The target is a Knr4/Smi1-like domain-containing protein from Hymenobacteraceae.

Target sequence: MNYKELLKYWTGKELSKFDGDLLSKKGANDDTTQFLSIVGLPKSAAPFLTFGHNEATLNLESIALVYETEEFAHQFLLIIGSEGAGDPFCIDLMNGCQVVVLNHEQEFESTFVNTSVNELFQFLSAYKEFGKEVISLNGEDAFLDSNFTDEQFEKLNYRLKSIDEKAVSEGNFWFYELENLLANREYFLKEN

Starting nanobody, numbered sequentially along the chain: EVQLVESGGGLVQTGDSLRLSCAASGSDLSRSSAAWFRQAPGKQRELVARVRTNGDIDYADFAKVRFTISRDTAKQTVYLQMSSLRPEDTAVYYCAVADIFGSYWGQGTQVTVSS

Predicted structure:
């Protein structure tokens, strides 16, 4: 993997790196271990995601440990971040280190996010590029106003599908994030 | 380099008021738009209020009467004054800022409203 291309939208200060020896000891596969230790994940990224930002995420604590659950599989869900309602993002060691988000209020119901942390990183980068393009072309208020064009949205959607098609399929995390993005635009078109 | 740090959240009772603050560094709020969003567990994130670069303000319907967004460019801080709080206002509240260089948001501050 050419990490230089991945890093063009992020500075080193924006990224949290994870401890590679700890990842390996906890059972992460080689690709995940290398990616998280060399590249890392953004401390904060659209849409309202945080990674490697506190003790539990940096120590790669499991769902079982943090939430004191009894389910066997929860020992193999390593927390790496959270989404906007505080639901944890995890590496699922039992499923090839895929990335999932768990509803901590609804019995830790699991939703697929991305095939791996690499695809997750590429999604966050694509979203950041989308935001910059919208601001640059449509005006400095355009991003928070959800004032993006169909062409800008389709470019984002096509790029995400080419990176990780499952992630944008119905029922999965990014499918609903893209729906929310469109719903926000519909609201603001009525206002303008 | 741009960092947003939210504060002022906490546990309050129905009917209480609470003021959230968002300290922005590395960004010039006089040339930025700013917003507050919130997200409750199991729900989609929703806009609460925004102030555009020119000073225009817009509120979500649930916030129009009870919440006030403001910014203090001298202190580089965005505020959300919340009054008449209800249990359904329980959420993590996020400050967001956007300018010609990009968009940014903080890690959020928890607001819990008990009945």
């Amino acid at each position: 993997m050419n990490y230089k291309e991945l890093l063009k939208y992020w500075t080193g200060k924006e990224l949290s790196k994870f401890d590679g020896d700890l990842l390996s000891k906890k059972g992460a596969n080689d690709d995940t271990t290398q990616f998280l230790s060399i590249v890392g994940l953004p401390k904060s990224a659209a849409p309202f995601l945080t990674f490697g930002h506190n003790e539990a995420t940096l120590n790669l604590e499991s769902i079982a440990l943090v939430y004191e659950t009894e389910e066997f599989a929860h020992q193999f869900l390593l927390i790496i971040g959270s989404e906007g309602a505080g639901d944890p993002f995890c590496i699922d060691l039992m499923n090839g280190c895929q990335v999932v988000v768990l509803n901590h209020e609804q019995e830790f119901e699991s939703t697929f996010v991305n095939t791996s942390v690499n695809e997750l990183f590429q999604f966050l980068s694509a979203y950041k590029e989308f935001g910059k393009e919208v601001i640059s072309l449509n005006g400095e208020d355009a991003f928070l106003d959800s004032n993006f064009t169909d062409e800008q949205f389709e470019k984002l959607n096509y790029r995400l599908k080419s990176i990780d098609e499952k992630a944008v399929s119905e029922g999965n995390f990014w499918f609903y994030e893209l729906e929310n993005l469109l719903a926000n635009r519909e609201y603001f078109l009525k206002e303008n | 380099e741009v960092q947003l740090v939210e504060s002022g959240g906490g546990l309050v009772q129905t009917g209480d008021s609470l003021r959230l603050s968002c300290a922005a560094s590395g960004s010039d709020l006089s040339r930025s738009s700013a917003a507050w969003f919130r997200q409750a567990p199991g729900k989609q994130r929703e806009l609460v209020a925004r102030v555009r670069t020119n000073g225009d303000i817009d509120y979500a319907d649930f916030a129009k009467v009870r919440f006030t967004i403001s910014r203090d460019t001298a202190k580089q801080t965005v505020y959300l004054q919340m009054s008449s709080l209800r249990p359904e206002d329980t959420a993590v509240y996020y400050c967001a800022v956007a300018d010609i260089f990009g968009s940014y948001w903080g890690q959020g501050t928890q607001v819990t409203v008990s009945s």

All structures here were computed, and the changes in binding reflect how a prediction rated each variant's interface rather than any measurement.

## Trial 1: R31L+S103P

R31L+S103P scored above the starting design and became the baseline. CDR1 position 31 only grazed target E140 with either residue, and P103 in CDR3 lay against target F143 as serine had. The new contacts were in the framework, where F37 reached target L144 and Q44 reached target N180. Proline may have stiffened CDR3 beside a hydrophobic surface, though neither mutation was tested alone.

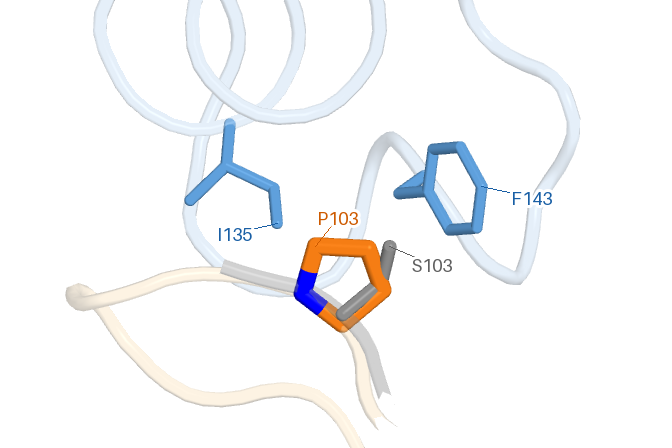
S103P beside target I135 and F143, with the old side chain gray, the new one orange and target residues blue. These views use one predicted model apiece and draw its polar contacts as dashes; some don't hold up in repeat predictions, and the text doesn't count them.

## Trial 2: D58K+Y59L

Predicted affinity rose with D58K+Y59L, and both were kept. In CDR2, D58 had made no lasting contact, whereas K58 lay along target Y187, F188 and E191. Lysine plausibly suited this spot by offering a long aliphatic stem to the rings and a positive charge near the glutamate. L59 preserved the backbone hydrogen bond to target Y187. The gain came despite binder R45 and R50 losing some contacts.

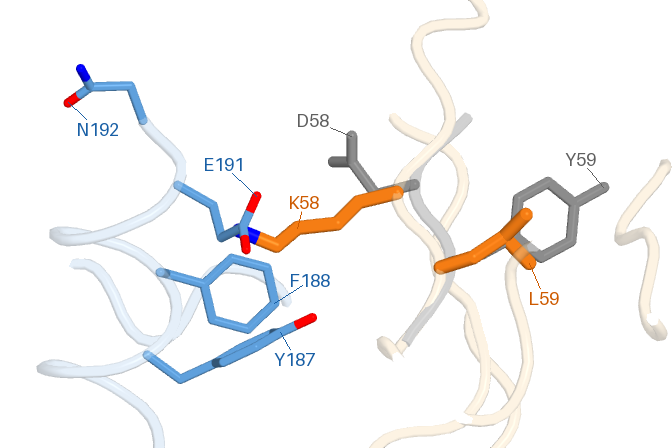
D58K+Y59L with target Y187, F188, E191 and N192.

## Trial 3: R52N+P103S

R52N+P103S scored below the baseline. CDR2's R52 had formed a salt bridge with target D145; the shorter, neutral asparagine lost it while still touching target D141. S103 kept target F143 but gave up the proline's contact with I135, and binder S33 came away from target D141. Either mutation could have been responsible.

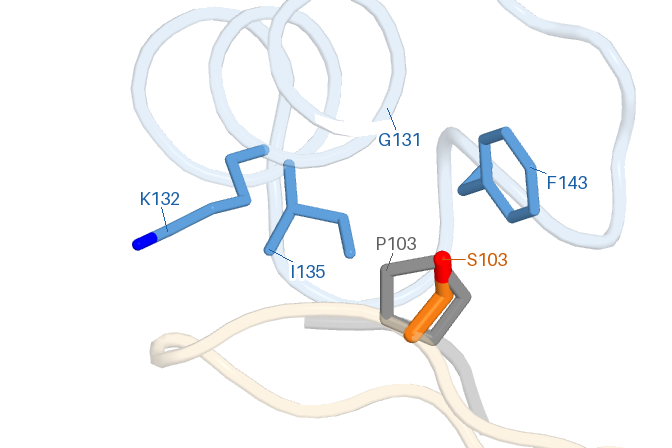
P103S with target G131, K132, I135 and F143.

## Trial 4: D99L+G102D

With D99L+G102D, predicted affinity fell sharply, and no reliable binding pose emerged. Both CDR3 residues had been peripheral, D99 near target I135 and E140, and G102 near target K132 and I135. Such faint contacts did not explain the collapse. One possibility is that the loop's shape depended on glycine's backbone freedom.

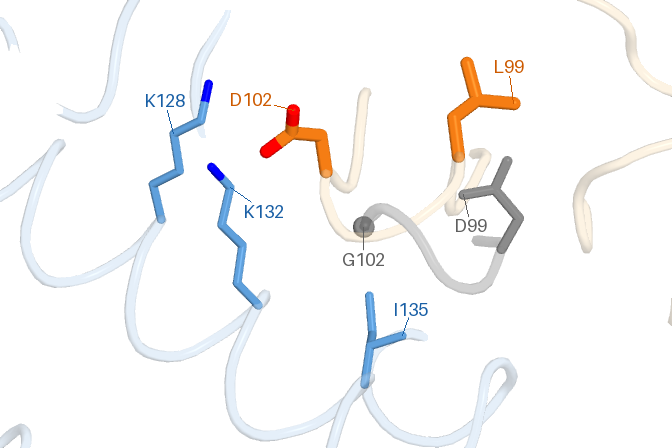
D99L+G102D with target K128, K132 and I135.

## Trial 5: L59F+D99S

Predicted affinity fell for L59F+D99S. F59 lost the backbone hydrogen bond to target Y187, and S99 only brushed target I135. Binder R45 regained target P47, but binder E1 came near the like-charged target E14. The missing hydrogen bond was a plausible cost, although ring size alone would not explain its loss, since tyrosine had supported it.

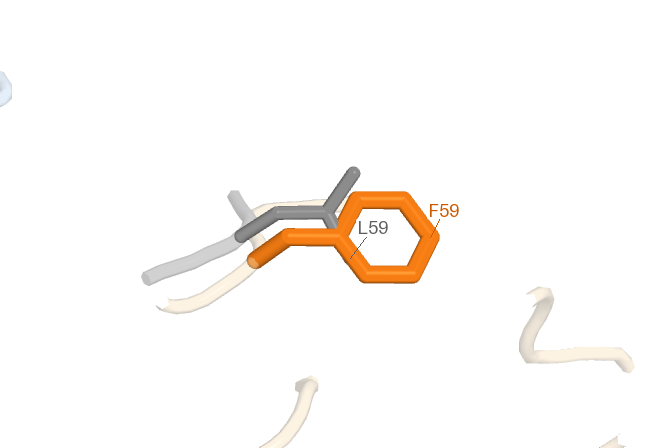
L59F, with no target residue close enough to be drawn.

## Trial 6: D99E+F101Y

The conservative CDR3 pair D99E+F101Y also scored below the baseline. E99 kept the negative charge and stayed at the fringe of target I135, while position 101 skimmed target K132 with or without the hydroxyl. The contacts offered no clear explanation.

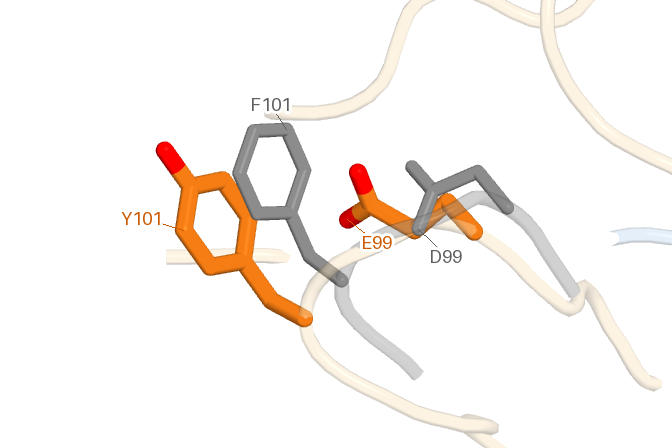
D99E+F101Y, with no target residue near enough to show.

## Trial 7: L31R+R52K

L31R+R52K lowered predicted affinity. Position 31 remained marginal at target E140. K52 still touched target D141 but made no salt bridge with D145, and binder A35 lost target L144. Positive charge alone therefore seemed insufficient at 52, perhaps because the bridge needed arginine's reach and broad guanidinium group.

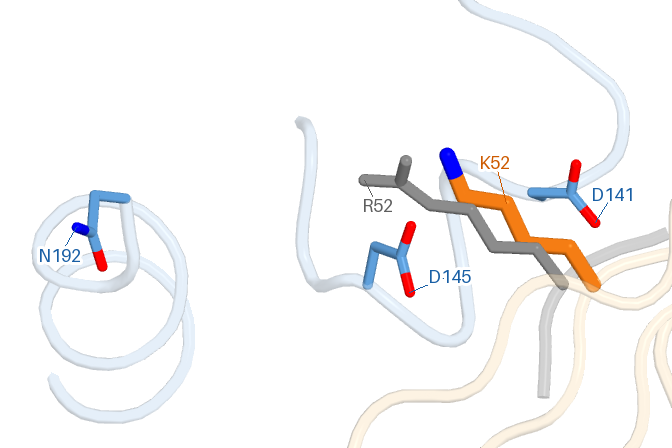
R52K with target D141, D145 and N192.

## Trial 8: L31V+D99A

L31V+D99A came in below the baseline. V31 grazed target E140 as leucine had, A99 was left with a faint contact to target I135, and binder T53 stopped packing against target E140. Every replacement of D99 had now scored lower, hinting at a role in shaping CDR3, though each had come with another mutation.

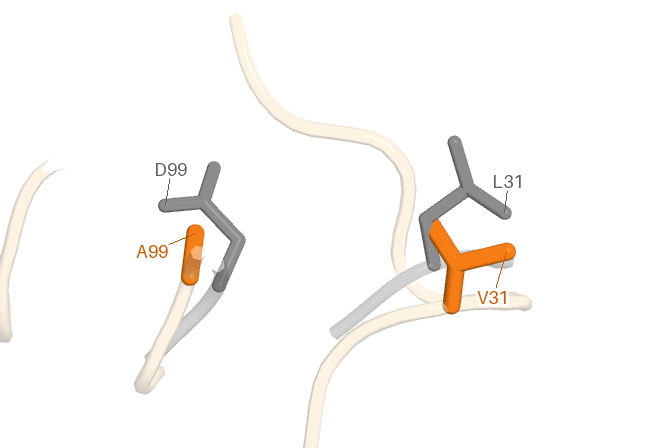
L31V+D99A, with no target residue within drawing range.

## Trial 9: A35E+K58Y

Predicted affinity dropped steeply with A35E+K58Y, which could not be placed on the target with confidence. A35 in CDR1 had rested against target L144, so glutamate probably forced a charge into a tight hydrophobic spot. Tyrosine also replaced the flexible, positive lysine that had lain along target Y187, F188 and E191.

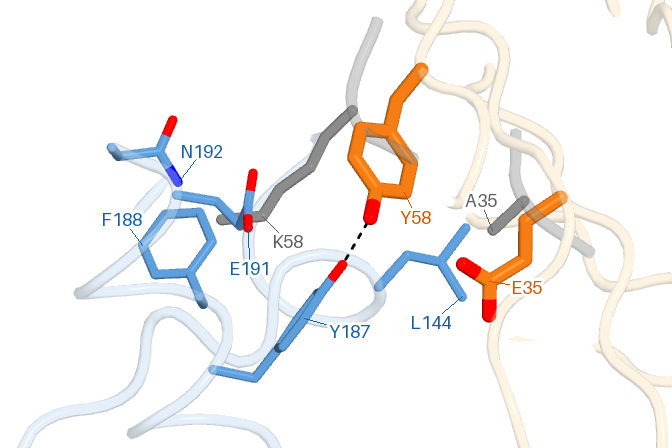
A35E+K58Y with target L144, Y187, F188, E191 and N192.

## Trial 10: A34G+A35V

A34G+A35V scored below the baseline. V35 still packed against target L144, and position 34 remained at its edge. However, binder F37 lost target L144 and binder S33 lost target D141. The branched valine may have held the surfaces apart, or glycine may have loosened the strand.

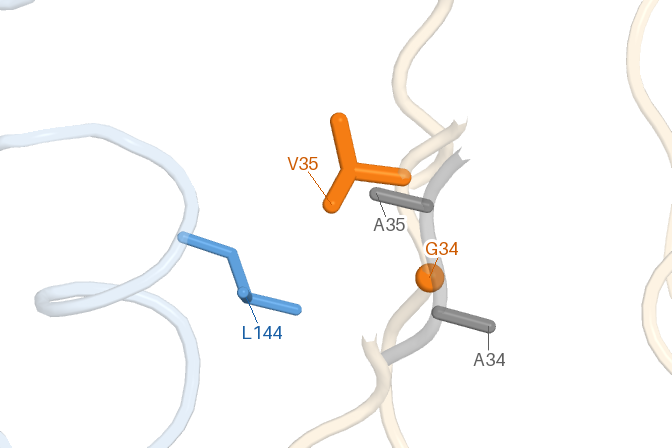
A34G+A35V beside target L144.

## Trial 11: S33Y+T53D

S33Y+T53D raised predicted affinity and became the new baseline. In CDR1, S33 had touched only target D141, but Y33 spread across D141, L144 and D145 and hydrogen-bonded to D145. In CDR2, D53 gave up threonine's packing on target E140 and D141 and its hydrogen bonds to D141.

Nearby, binder S32 gained a hydrogen bond to target E140, and R52 traded packing on target D141 for a salt bridge. Binder R45 recovered target P47, while A35 and A98 eased off target L144. Tyrosine's mix of ring and hydroxyl suited this partly acidic, partly hydrophobic patch, but its share of the gain was not isolated.

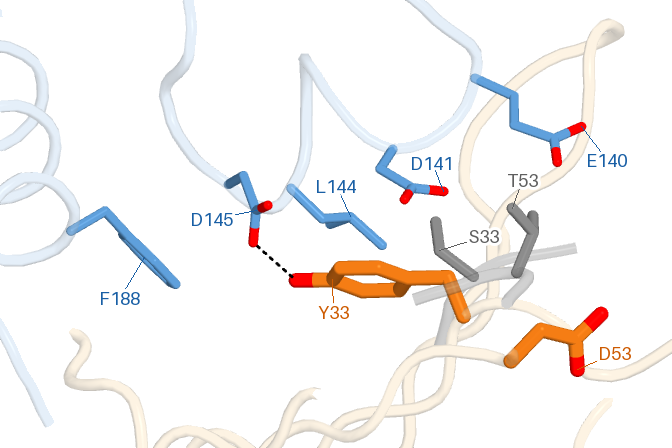
S33Y+T53D with target E140, D141, L144, D145 and F188.

## Trial 12: L59M+A98G

L59M+A98G scored far below the new baseline and gave no dependable pose. L59 had made backbone hydrogen bonds to target Y187 and N192, while A98 in CDR3 had sat just at the margin of target E140 and L144. Added flexibility at either site might have unsettled the fit.

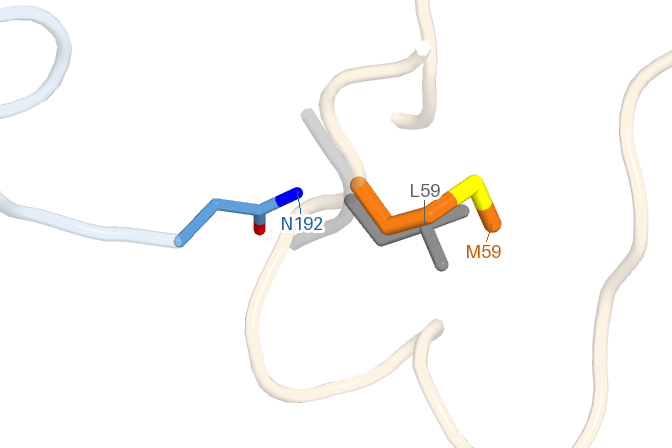
L59M, laid onto the baseline's pose, with target N192.

## Trial 13: L31R+L59Y

Restoring the starting residues with L31R+L59Y made predicted affinity fall. Y59 kept the backbone bond to target Y187 but lost the one to N192. R31 merely brushed target E140, which leucine had no longer contacted steadily. Binder S32 lost its hydrogen bond to target E140, and D53 approached target E140 and D141, where repulsion would be expected.

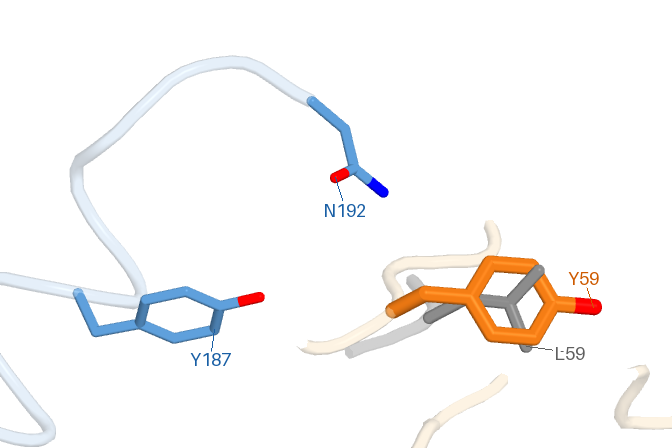
L59Y with target Y187 and N192.

## Trial 14: I57G+P103S

A large fall in predicted affinity followed I57G+P103S, with no trustworthy pose. I57 in CDR2 had bonded through its backbone to target N192, and P103 had packed against target F143 and L144. Both mutations removed nonpolar surface and freed the backbone, which probably left the loops less well arranged for binding.

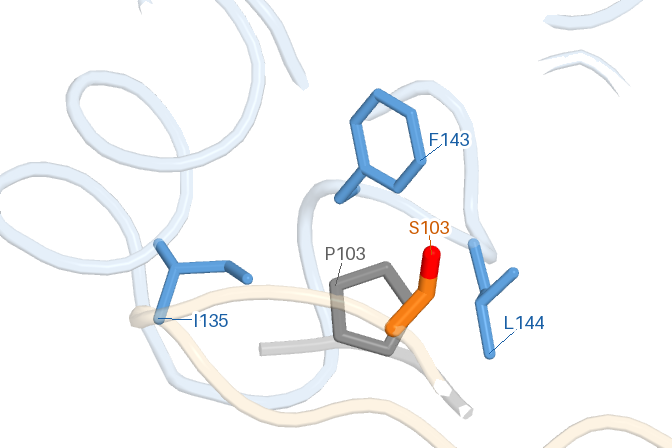
P103S, overlaid on the baseline's pose, with target I135, F143 and L144.

## Trial 15: R52Y+G102F

R52Y+G102F scored well below the baseline, and its placement was uncertain. Tyrosine could not reproduce R52's salt bridges to target D141 and D145. G102 had hardly touched target I135, but as in trial 4, replacing it coincided with loss of the pose, possibly through a change in loop shape.

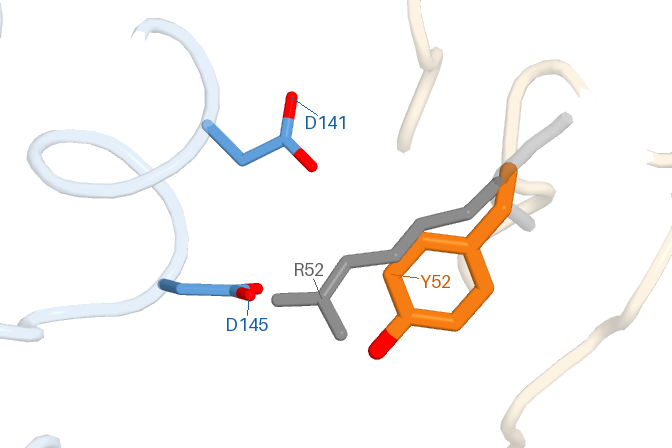
R52Y, set on the baseline's pose, with target D141 and D145.

## Trial 16: R52P+A98L

Predicted affinity plunged for R52P+A98L, again without a convincing pose. Proline removed the charge facing target D141 and D145 and may have distorted CDR2. Leucine added bulk where A98 had only skirted target E140 and L144, so crowding was also possible.

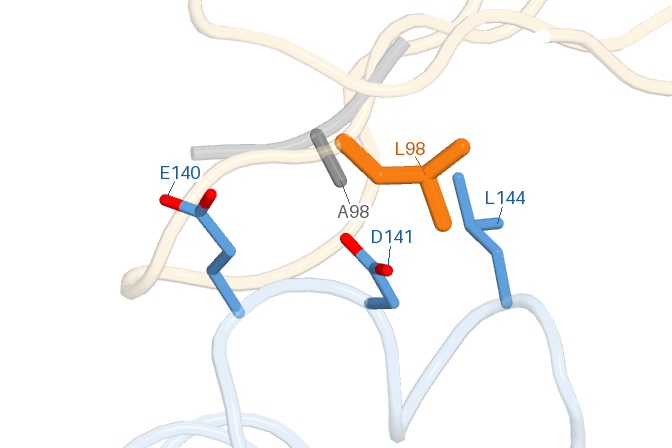
A98L, placed on the baseline's pose, with target E140, D141 and L144.

## Trial 17: Y33F+L59N

Y33F+L59N scored far below the baseline and yielded no credible complex. Phenylalanine kept the ring but lacked the hydroxyl for bonding to target D145. Asparagine put a polar side chain where L59's backbone had held target Y187 and N192. Since serine at 33 had supported a pose without that hydrogen bond, its loss was probably not the whole explanation.

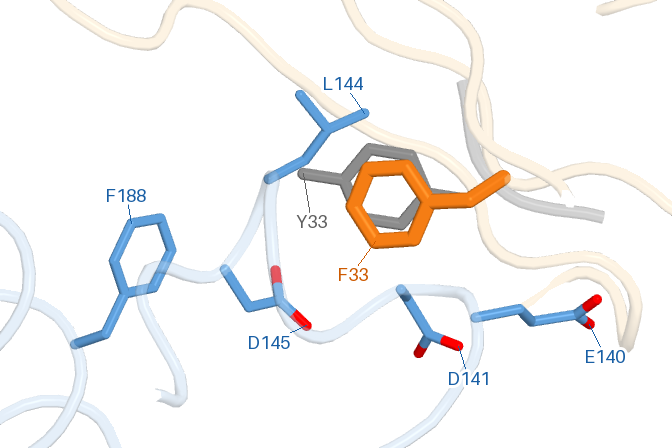
Y33F with target E140, D141, L144, D145 and F188.

## The best design and what the target favors

The best design came from trial 11 and carried R31L+S33Y+T53D+D58K+Y59L+S103P. It scored far above the start, with moderate confidence in its predicted interface.

Final sequence: EVQLVESGGGLVQTGDSLRLSCAASGSDLSLSYAAWFRQAPGKQRELVARVRDNGDIKLADFAKVRFTISRDTAKQTVYLQMSSLRPEDTAVYYCAVADIFGPYWGQGTQVTVSS

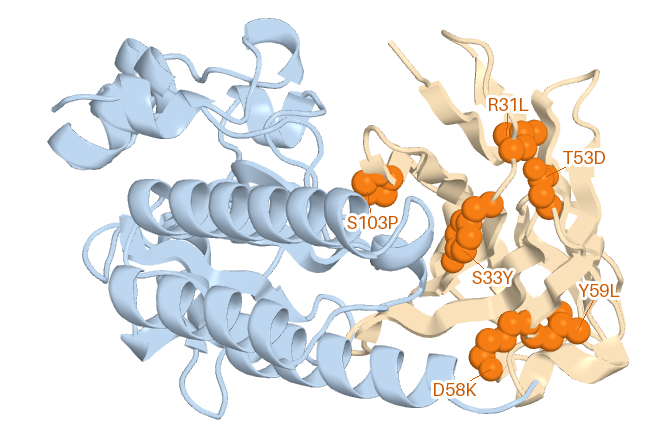
The final complex, with the target pale blue, the binder pale orange and side chains that differ from the start as orange spheres.

The predictions favored meeting the target's acidic E140, D141 and D145 with arginines at binder 50 and 52 and hydrogen-bonding side chains at S32 and Y33. Target F143 and L144 suited compact nonpolar residues such as binder A96 and P103. Around target Y187 to N192, the favored arrangement was lysine at binder 58 and leucine at 59, with backbone hydrogen bonds from 57, 59 and 60.

The framework, never mutated, carried much of the remaining interface. Binder F37, Y94 and W105 set aromatic rings against target F48, L47 covered target F188, Q39 hydrogen-bonded to target E83, and R45 paired with target E177.

Because all mutations came in pairs, the warnings are tentative. The predictions disfavored replacing binder R52, even with lysine, adding charge or bulk at A35, or exchanging Y33, I57, L59 or P103 for the residues tried. They also favored leaving L31, A98, D99 and G102 alone, although these hardly touched the target.